User: The target is the flagellar biosynthesis regulator FlaF from Rhodobacterales.

Target sequence: MNAQLKARNAYSAASATVSTPKSFEYKVIAHVTQQIIEAAKKGSKGFPALVAAVDKNRKLWRILEADLLSPENELPDSAKENLVYLAEFTRQHTTKIIRKEAGVQPILEINTAILRGLRGGAT

Starting nanobody, numbered sequentially along the chain: DVQLQASGGGSVQAGGSLRLSCVASQNISSFSALGWYRQVPGSQRERVALIFDDKPYYAGSVEGRFTISRDNAKNSIYLQMNNLKPEDSAVYYCRASGDSAYWGQGTQVTVSS

Here is the predicted structure of the unmutated complex.
């Protein structure tokens, strides 16, 4: 199961449990995702900004993991496992980006799939 | 181990204001996120406000009425709550998140109609 599919499945389950739009989470994830996109557009001149943006995204995923896995959150175990996988993938992939060993596309796909799930759950 | 002490709750009439405070036992600049959550008995704890990347975020139900802020010199996080409504009644918890997450003990807010 690829990271994009895991992200979609995890957030579809969360959206079904909480039908109200998650504009709070949507706004935070959208903000960080946009910063990554803007930094990536600058090519090599934008690399310091890109490092800052992807590190911020890694910190955001740590917060999401902690909040979504708290005892107060009643997400299905499979959704929690998918979120843990995505947080770890994001952490490891961010290191590769900082080392110039990988591009941002996988991180953007994960975040975009999460954002789509949040918006789709609100329909 | 980080300790958070929440205070400032109380009873107020609808339309009134309260200011919650949360004092941390160590430098709050070391955390990636600072926030306020609330919980009504029988419900899950919900996020109310968050500072992430020095930018505030709010739940839709409180946007325009609540303001989260921080004072790094005082190791404090604040929630200014204006135009309070009965549905804002809850126990309010501050939270600091970094490598680990820490919660305050909560402070009760009760809004009478």
């Amino acid at each position: 199961m690829n990271a994009q599919l895991k992200a979609r499945n995890a957030y579809s389950a969360a959206s079904a449990t909480v039908s109200t739009p998650k504009s709070f989470e949507y706004k935070v994830i959208a903000h960080v995702t946009q910063q990554i996109i803007e930094a990536a557009k600058k090519g090599s001149k934008g690399f310091p900004a890109l490092v800052a943006a992807v590190d911020k995204n890694r910190k955001l995923w740590r917060i999401l993991e902690a909040d979504l896995l708290s005892p107060e959150n009643e997400l299905p175990d499979s959704a929690k496992e998918n979120l843990v996988y995505l947080a770890e993938f994001t952490r490891q992939h961010t290191t590769k980006i900082i080392r110039k060993e990988a591009g941002v596309q996988p991180i953007l796909e994960i975040n975009t799939a999460i954002l789509r799930g949040l918006r789709g759950g609100a329909t | 181990d980080v300790q958070l002490q929440a205070s400032g709750g109380g009873s107020v009439q609808a339309g009134g204001s309260l200011r919650l405070s949360c004092v941390a036992s160590q430098n709050i600049s070391s955390f990636s996120a600072l926030g306020w959550y609330r919980q009504v008995p029988g419900s899950q704890r919900e996020r109310v406000a968050l500072i992430f990347d020095d930018k505030p975020y709010y739940a839709g139900s409180v946007e325009g009425r609540f303001t989260i802020s921080r004072d790094n010199a005082k190791n404090s996080i604040y929630l200014q709550m204006n135009n309070l409504k009965p549905e804002d009644s809850a126990v309010y918890y501050c939270r600091a998140s970094g490598d680990s997450a820490y919660w305050g003990q909560g402070t009760q807010v009760t809004v009478s109609s």

Model: All structures and binding effects here are computational predictions, with no experimental measurements behind them.

User: In the nanobody's CDR1, A33 packs against target I63. What does A33->V do?

Model: Predicted affinity is lower, so the parent stays. Valine still meets I63, but binder F52 loses target K56 and I63, and both F52 and binder D53 pick up target H31. The branched side chain may nudge CDR2 out of place.

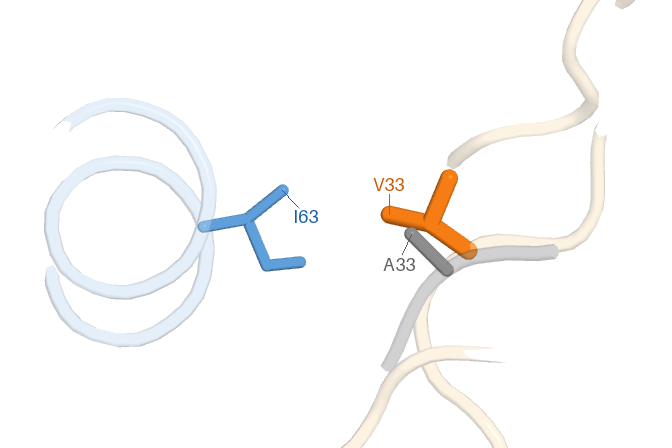
A33->V beside target I63, with the old side chain gray, the new one orange and target residues blue. These views use one predicted model apiece and draw its polar contacts as dashes; the text goes by what most predictions agree on, which may be fewer bonds.

User: What about F52->R + Y58->N in CDR2? F52 lies against target V28, K56, K59, L60 and I63, while Y58 only grazes target F24.

Model: The predicted effect is strongly negative, and no reliable pose emerges. Putting a charge into a largely hydrophobic patch is a plausible cause, though the two mutations cannot be separated.

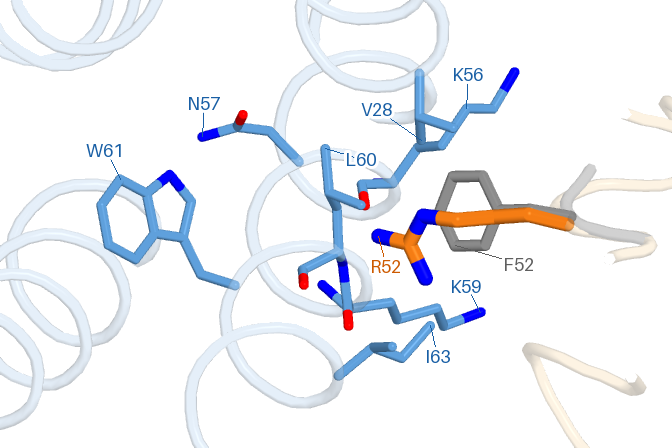
F52->R, laid onto the parent's pose, with target V28, K56, K59, L60 and I63.

User: And Y58->F + D99->E? Y58 has that marginal contact, and D99 in CDR3 forms a salt bridge with target R62.

Model: Predicted affinity is about the same, and neither is kept. F58 still just brushes target F24, and E99 hardly reaches R62. Neither the tyrosine hydroxyl nor that salt bridge appears essential.

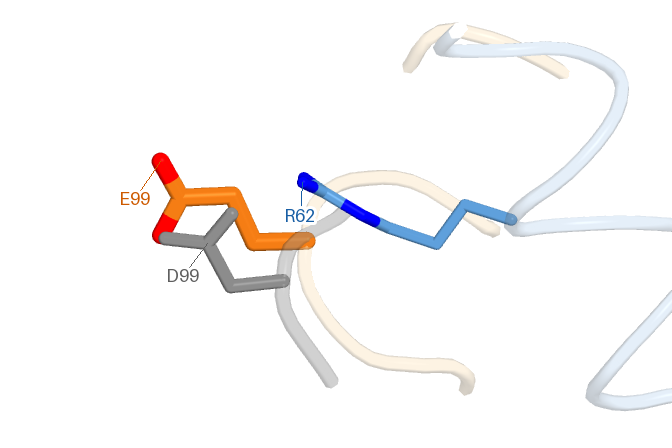
D99->E near target R62.

User: A59 in CDR2 is also at the very edge of target F24. How does A59->F fare?

Model: The predicted effect is neutral, so alanine stays. The new ring packs on F24, but binder R47 loses its own contact there, and binder E63 loses a salt bridge to target K27. Gains and losses may cancel.

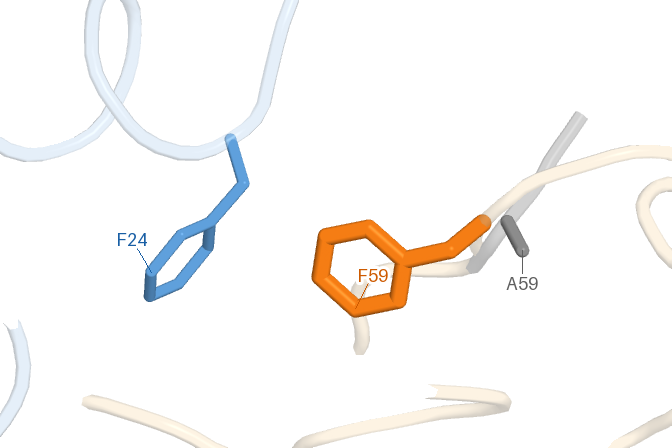
A59->F beside target F24, with the parent laid onto the mutant's pose.

User: What happens with Y57->L + D99->N? Y57 in CDR2 covers target F24, K27 and V28, and D99 pairs with target R62.

Model: This mutant has lower predicted affinity. L57 meets the same residues, while N99 barely reaches R62. Leucine may cover the patch less well than a flat ring, although the lost charge could also contribute.

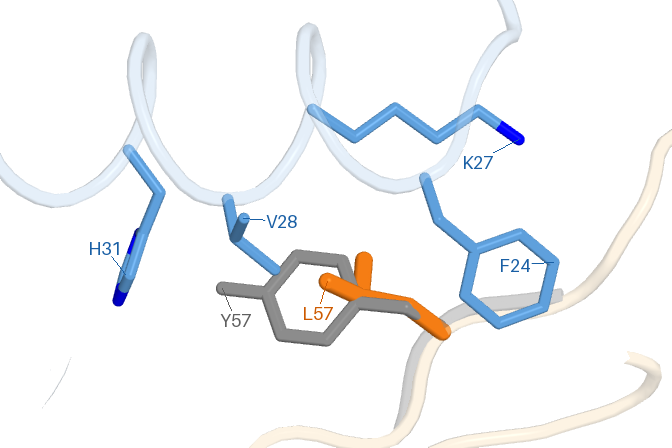
Y57->L with target F24, K27, V28 and H31.

User: How about Y57->W + Y58->F, with Y57 on that same patch and Y58 skimming target F24?

Model: Predicted affinity is higher, and this mutant becomes the parent. W57 keeps target F24, K27 and V28 and extends to H31, whereas F58 only brushes F24 and K27. The broader indole ring is the likelier source of the gain, but it is not tested alone.

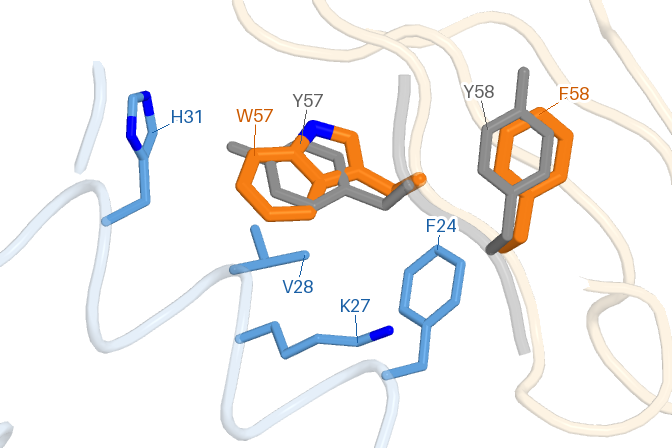
Y57->W + Y58->F with target F24, K27, V28 and H31.

User: S100 in CDR3 makes no consistent contact with the target. Does S100->G matter?

Model: Predicted affinity is essentially unchanged, and serine stays. Glycine makes no lasting contact either, as fits a position outside the interface.

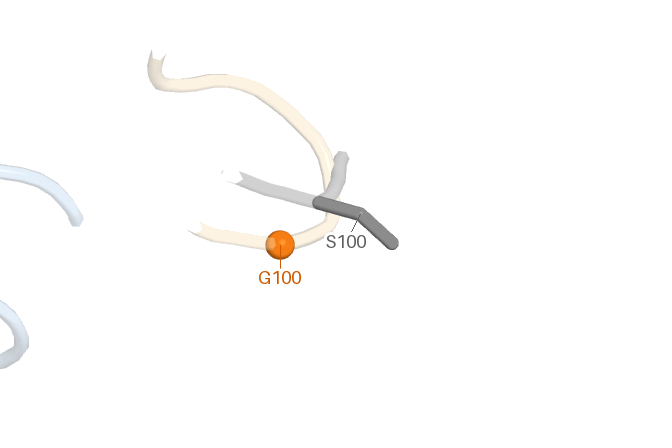
S100->G, with no target residue close enough to draw.

User: In the current parent, D99 hydrogen-bonds to target R62 through the backbone. What does D99->N do alone?

Model: The predicted effect is negligible, and it is not adopted. The backbone bond survives, and binder R47 adds packing on target D67. The charge at 99 seems dispensable, which points toward leucine in the earlier Y57->L + D99->N loss, though that parent was different.

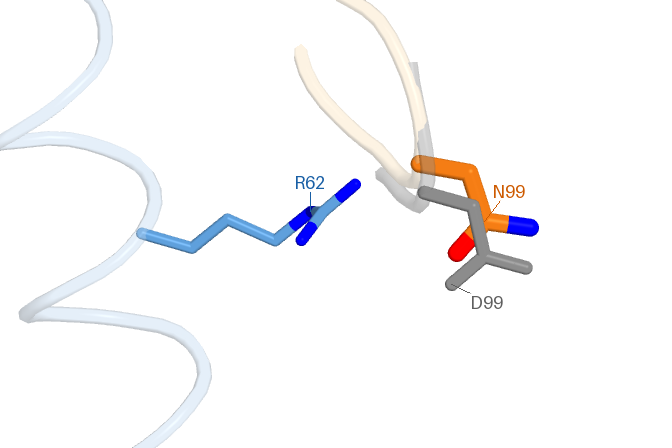
D99->N beside target R62.

User: What of F52->V + F58->W? F52 now sits against target V28, V32, K56, L60 and I63, and F58 lightly touches target F24 and K27.

Model: Predicted affinity falls steeply, leaving no trustworthy pose. Valine is hydrophobic but probably too short to fill the ring's place. The bulkier W58 may share the blame.

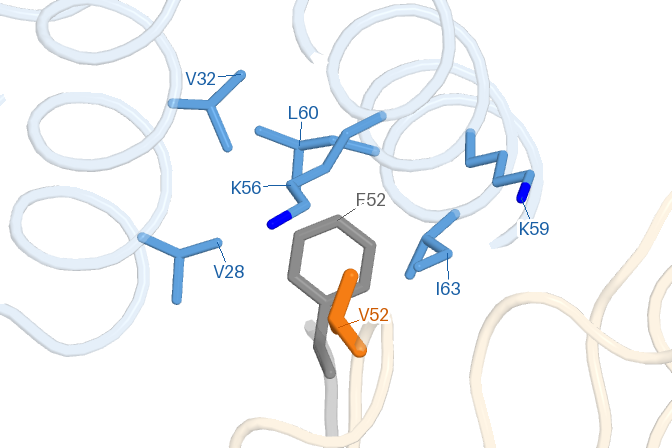
F52->V among target V28, V32, K56, K59, L60 and I63.

User: And D53->E + G98->S? D53 in CDR2 hydrogen-bonds to target H31 and Q35 and forms a salt bridge with target K56. G98 in CDR3 has a backbone hydrogen bond to target R62.

Model: The predicted effect is negative. E53 keeps only packing on K56, and S98 scarcely touches R62. Binder F52 trades target V32 for K59, while binder S32 loses K59. Glutamate keeps the charge but may be too long for aspartate's polar network; the share due to S98 is unknown.

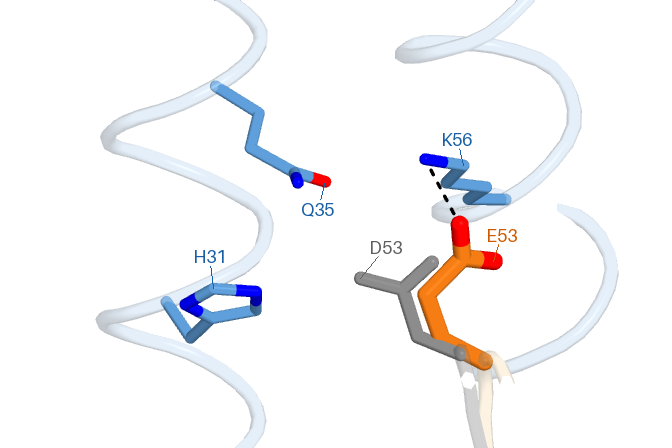
D53->E with target H31, Q35 and K56.

User: Suppose the mutations are F52->I + D53->E, changing both the ring on the hydrophobic patch and the aspartate that bonds to target H31, Q35 and K56.

Model: Predicted affinity is far lower, and the complex cannot be placed with confidence. The previous mutant kept a pose with E53, so isoleucine probably adds to the damage, perhaps because a branched chain cannot mimic a flat ring.

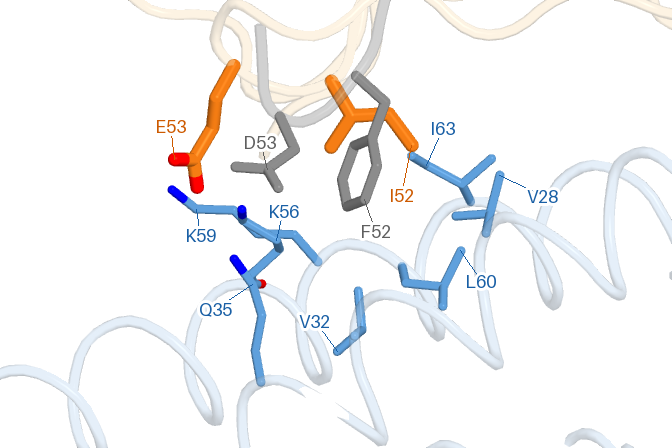
F52->I + D53->E with target V28, V32, Q35, K56, K59, L60 and I63.

User: How does F52->M + G98->T compare? It replaces the same ring and the glycine bonded to target R62.

Model: Again the predicted effect is severely negative, with no dependable pose. Flexible methionine may lack the shape this patch needs, though threonine could also strain CDR3.

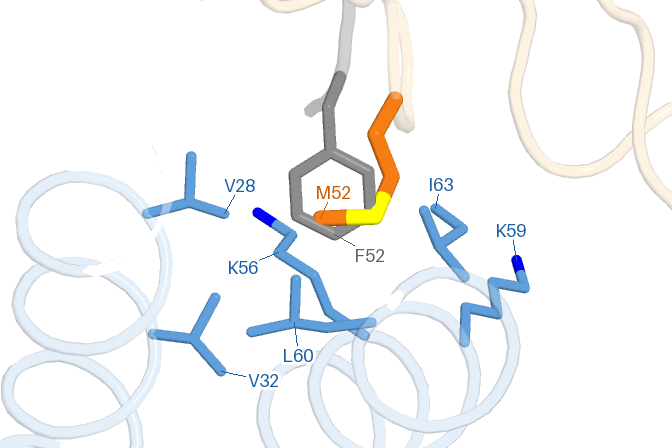
F52->M among target V28, V32, K56, K59, L60 and I63.

User: What about G98->A by itself, at that backbone contact with target R62?

Model: Predicted affinity hardly moves, and glycine stays. A98 loses the hydrogen bond and only skims R62. That bond therefore seems to matter little, which casts more suspicion on E53 and M52 in the pairs that changed position 98.

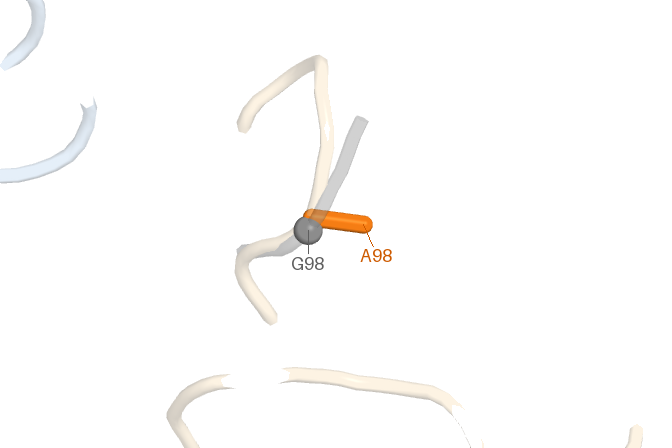
G98->A, with no target residue near enough to be shown.

User: S32 in CDR1 rests on target K59, and R95 in CDR3 forms a salt bridge with target D67. What does S32->W + R95->K do?

Model: The predicted effect is positive, making this the new parent. W32 packs on target K59 and R62, and K95 preserves the salt bridge. Binder F52 loses target V32, and binder G98 loses its bond to R62. Tryptophan can lie along the long side chains of lysine and arginine, which may explain the gain, but neither mutation is isolated.

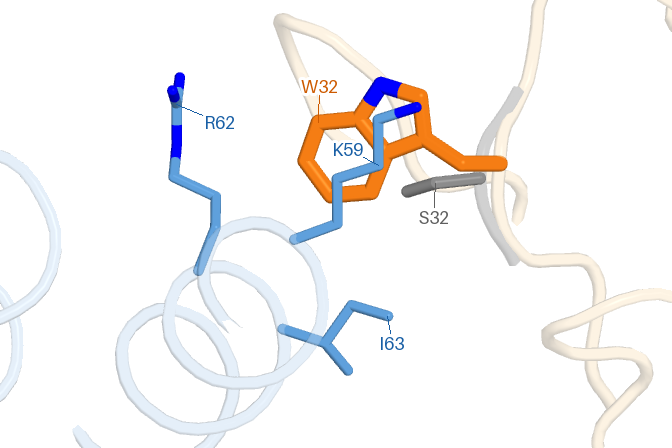
S32->W with target K59, R62 and I63.

User: L50 in CDR2 packs on target F24. What comes of L50->F?

Model: Predicted affinity stays about level, so leucine remains. F50 reaches target V28 as well as F24, binder S97 meets target I63, and binder D99 forms a salt bridge with target R62. The contacts do not explain why these additions bring no gain.

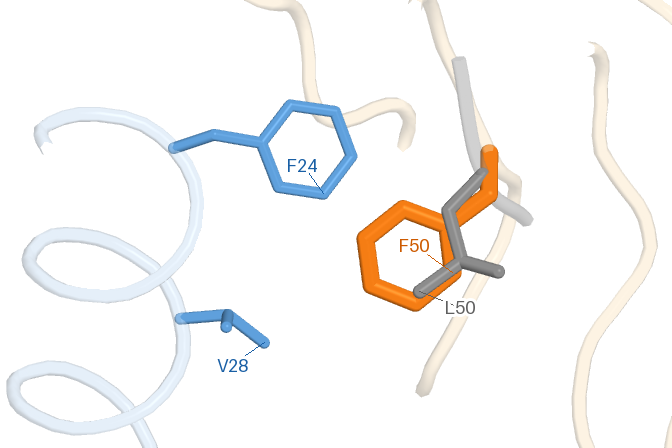
L50->F with target F24 and V28.

User: And K55->Y + F58->M? K55 in CDR2 leans on target H31, and F58 grazes target F24 and K27.

Model: Predicted affinity drops sharply. The pose shifts, with Y55 spread over target F24, K27, V28 and H31 and M58 making no stable contact. Binder Y37 loses its hydrogen bond and packing with target D67, and binder W32 loses target R62. Tyrosine may compete for the patch that W57 covers in the parent, though M58 could contribute.

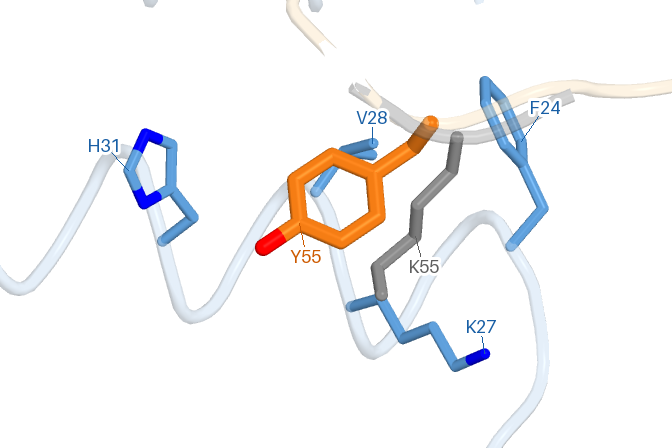
K55->Y with target F24, K27, V28 and H31, the parent laid onto the mutant's pose.

User: What about L50->R + F52->Y? L50 touches target F24, and F52 contacts target V28, K56, L60 and I63.

Model: The predicted effect is heavily negative, and no credible pose remains. Both mutations bring polar groups onto a greasy surface, where burying them is probably costly. Because arginine is also present, this does not show whether tyrosine alone would fit.

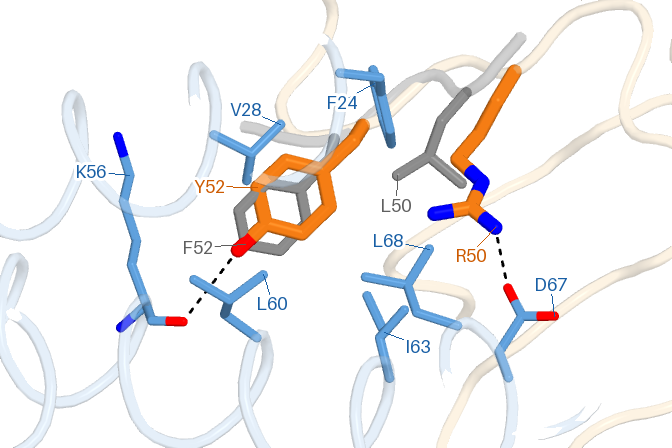
L50->R + F52->Y with target F24, V28, K56, L60, I63, D67 and L68.

User: How does D53->Y + S100->N fare? D53 bonds to target H31, Q35 and K56, and S100 now just brushes target R62.

Model: Predicted affinity is lower. Y53 hydrogen-bonds to target D55 and K59 and packs on K56 and K59, but the original hydrogen bonds and salt bridge are gone. N100 has no steady contact, and binder Y37 stops packing on target D67. As with glutamate, losing aspartate's network is the likely cost, though neither replacement is tested alone.

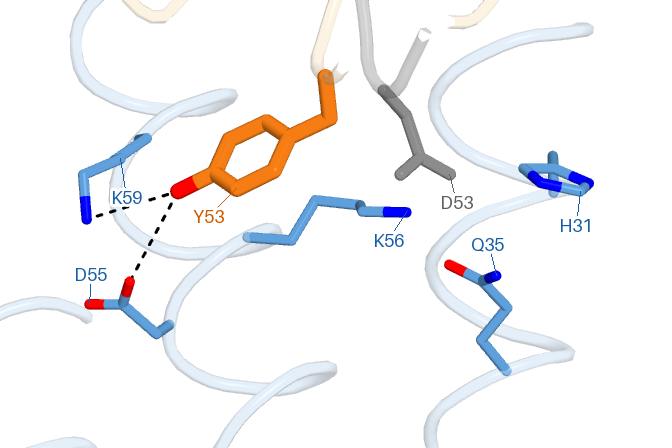
D53->Y with target H31, Q35, D55, K56 and K59.

User: What does D99->E do on this parent, where D99 has a backbone hydrogen bond to target R62?

Model: Predicted affinity rises, and the mutation is kept. E99 only grazes target R58 and R62, while binder Q44 gains a hydrogen bond to the backbone of target E74 and binder S97 packs on target I63. The direct contacts explain little. Since D99->E with Y58->F was neutral on the starting design, the benefit may depend on the surrounding residues.

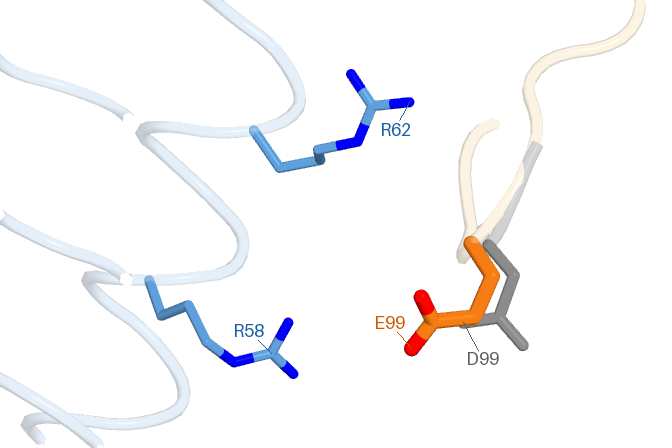
D99->E near target R58 and R62.

User: Which design is best overall?

Model: That last mutant, which carries S32->W + Y57->W + Y58->F + R95->K + D99->E. Its predicted affinity is far higher than the starting nanobody's, and its interface is modelled with confidence.

Final sequence: DVQLQASGGGSVQAGGSLRLSCVASQNISSFWALGWYRQVPGSQRERVALIFDDKPWFAGSVEGRFTISRDNAKNSIYLQMNNLKPEDSAVYYCKASGESAYWGQGTQVTVSS

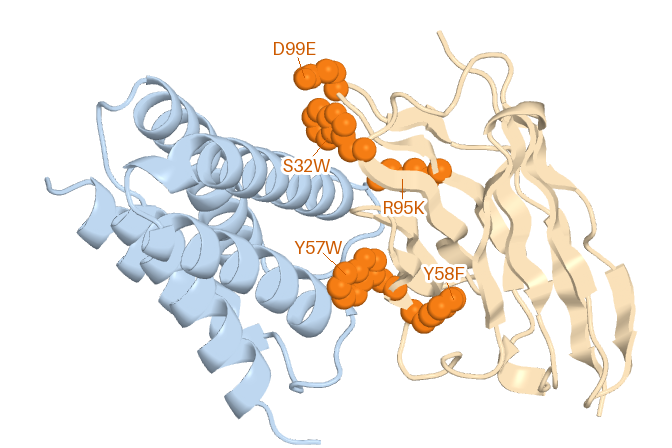
The whole final complex, with the target pale blue, the binder pale orange and side chains that differ from the start as orange spheres.

User: What does this target want from a binder?

Model: The predictions favor aromatic side chains across its helical face. Binder F52 sits on target V28, V32, K56, L60 and I63, and every mutant replacing it loses a reliable pose, though each carries a second mutation. Tryptophan is favored at binder 57, over target F24, K27, V28 and H31, and at binder 32, over target K59, R62 and I63, with each gain coming as part of a pair. Binder 50 accepts leucine or phenylalanine against target F24.

Around this core, the models favor matched polar partners. The short, acidic binder D53 engages target H31, Q35 and K56. Binder Y37, R47 and K95 converge on target D67, with R47 also pairing with target E25. Binder E63 pairs with target K27, and binder Q44 reaches the target loop at E72 and E74. Binder positions 98 to 100 tolerate some small changes, and glutamate is preferred at 99 in the final setting.

The predictions argue against valine at binder 33 and, less directly, against replacing F52 or D53, leucine at 57, tyrosine at 55, or a charge in the hydrophobic core. Extra contacts alone are a poor guide, especially when they displace existing ones.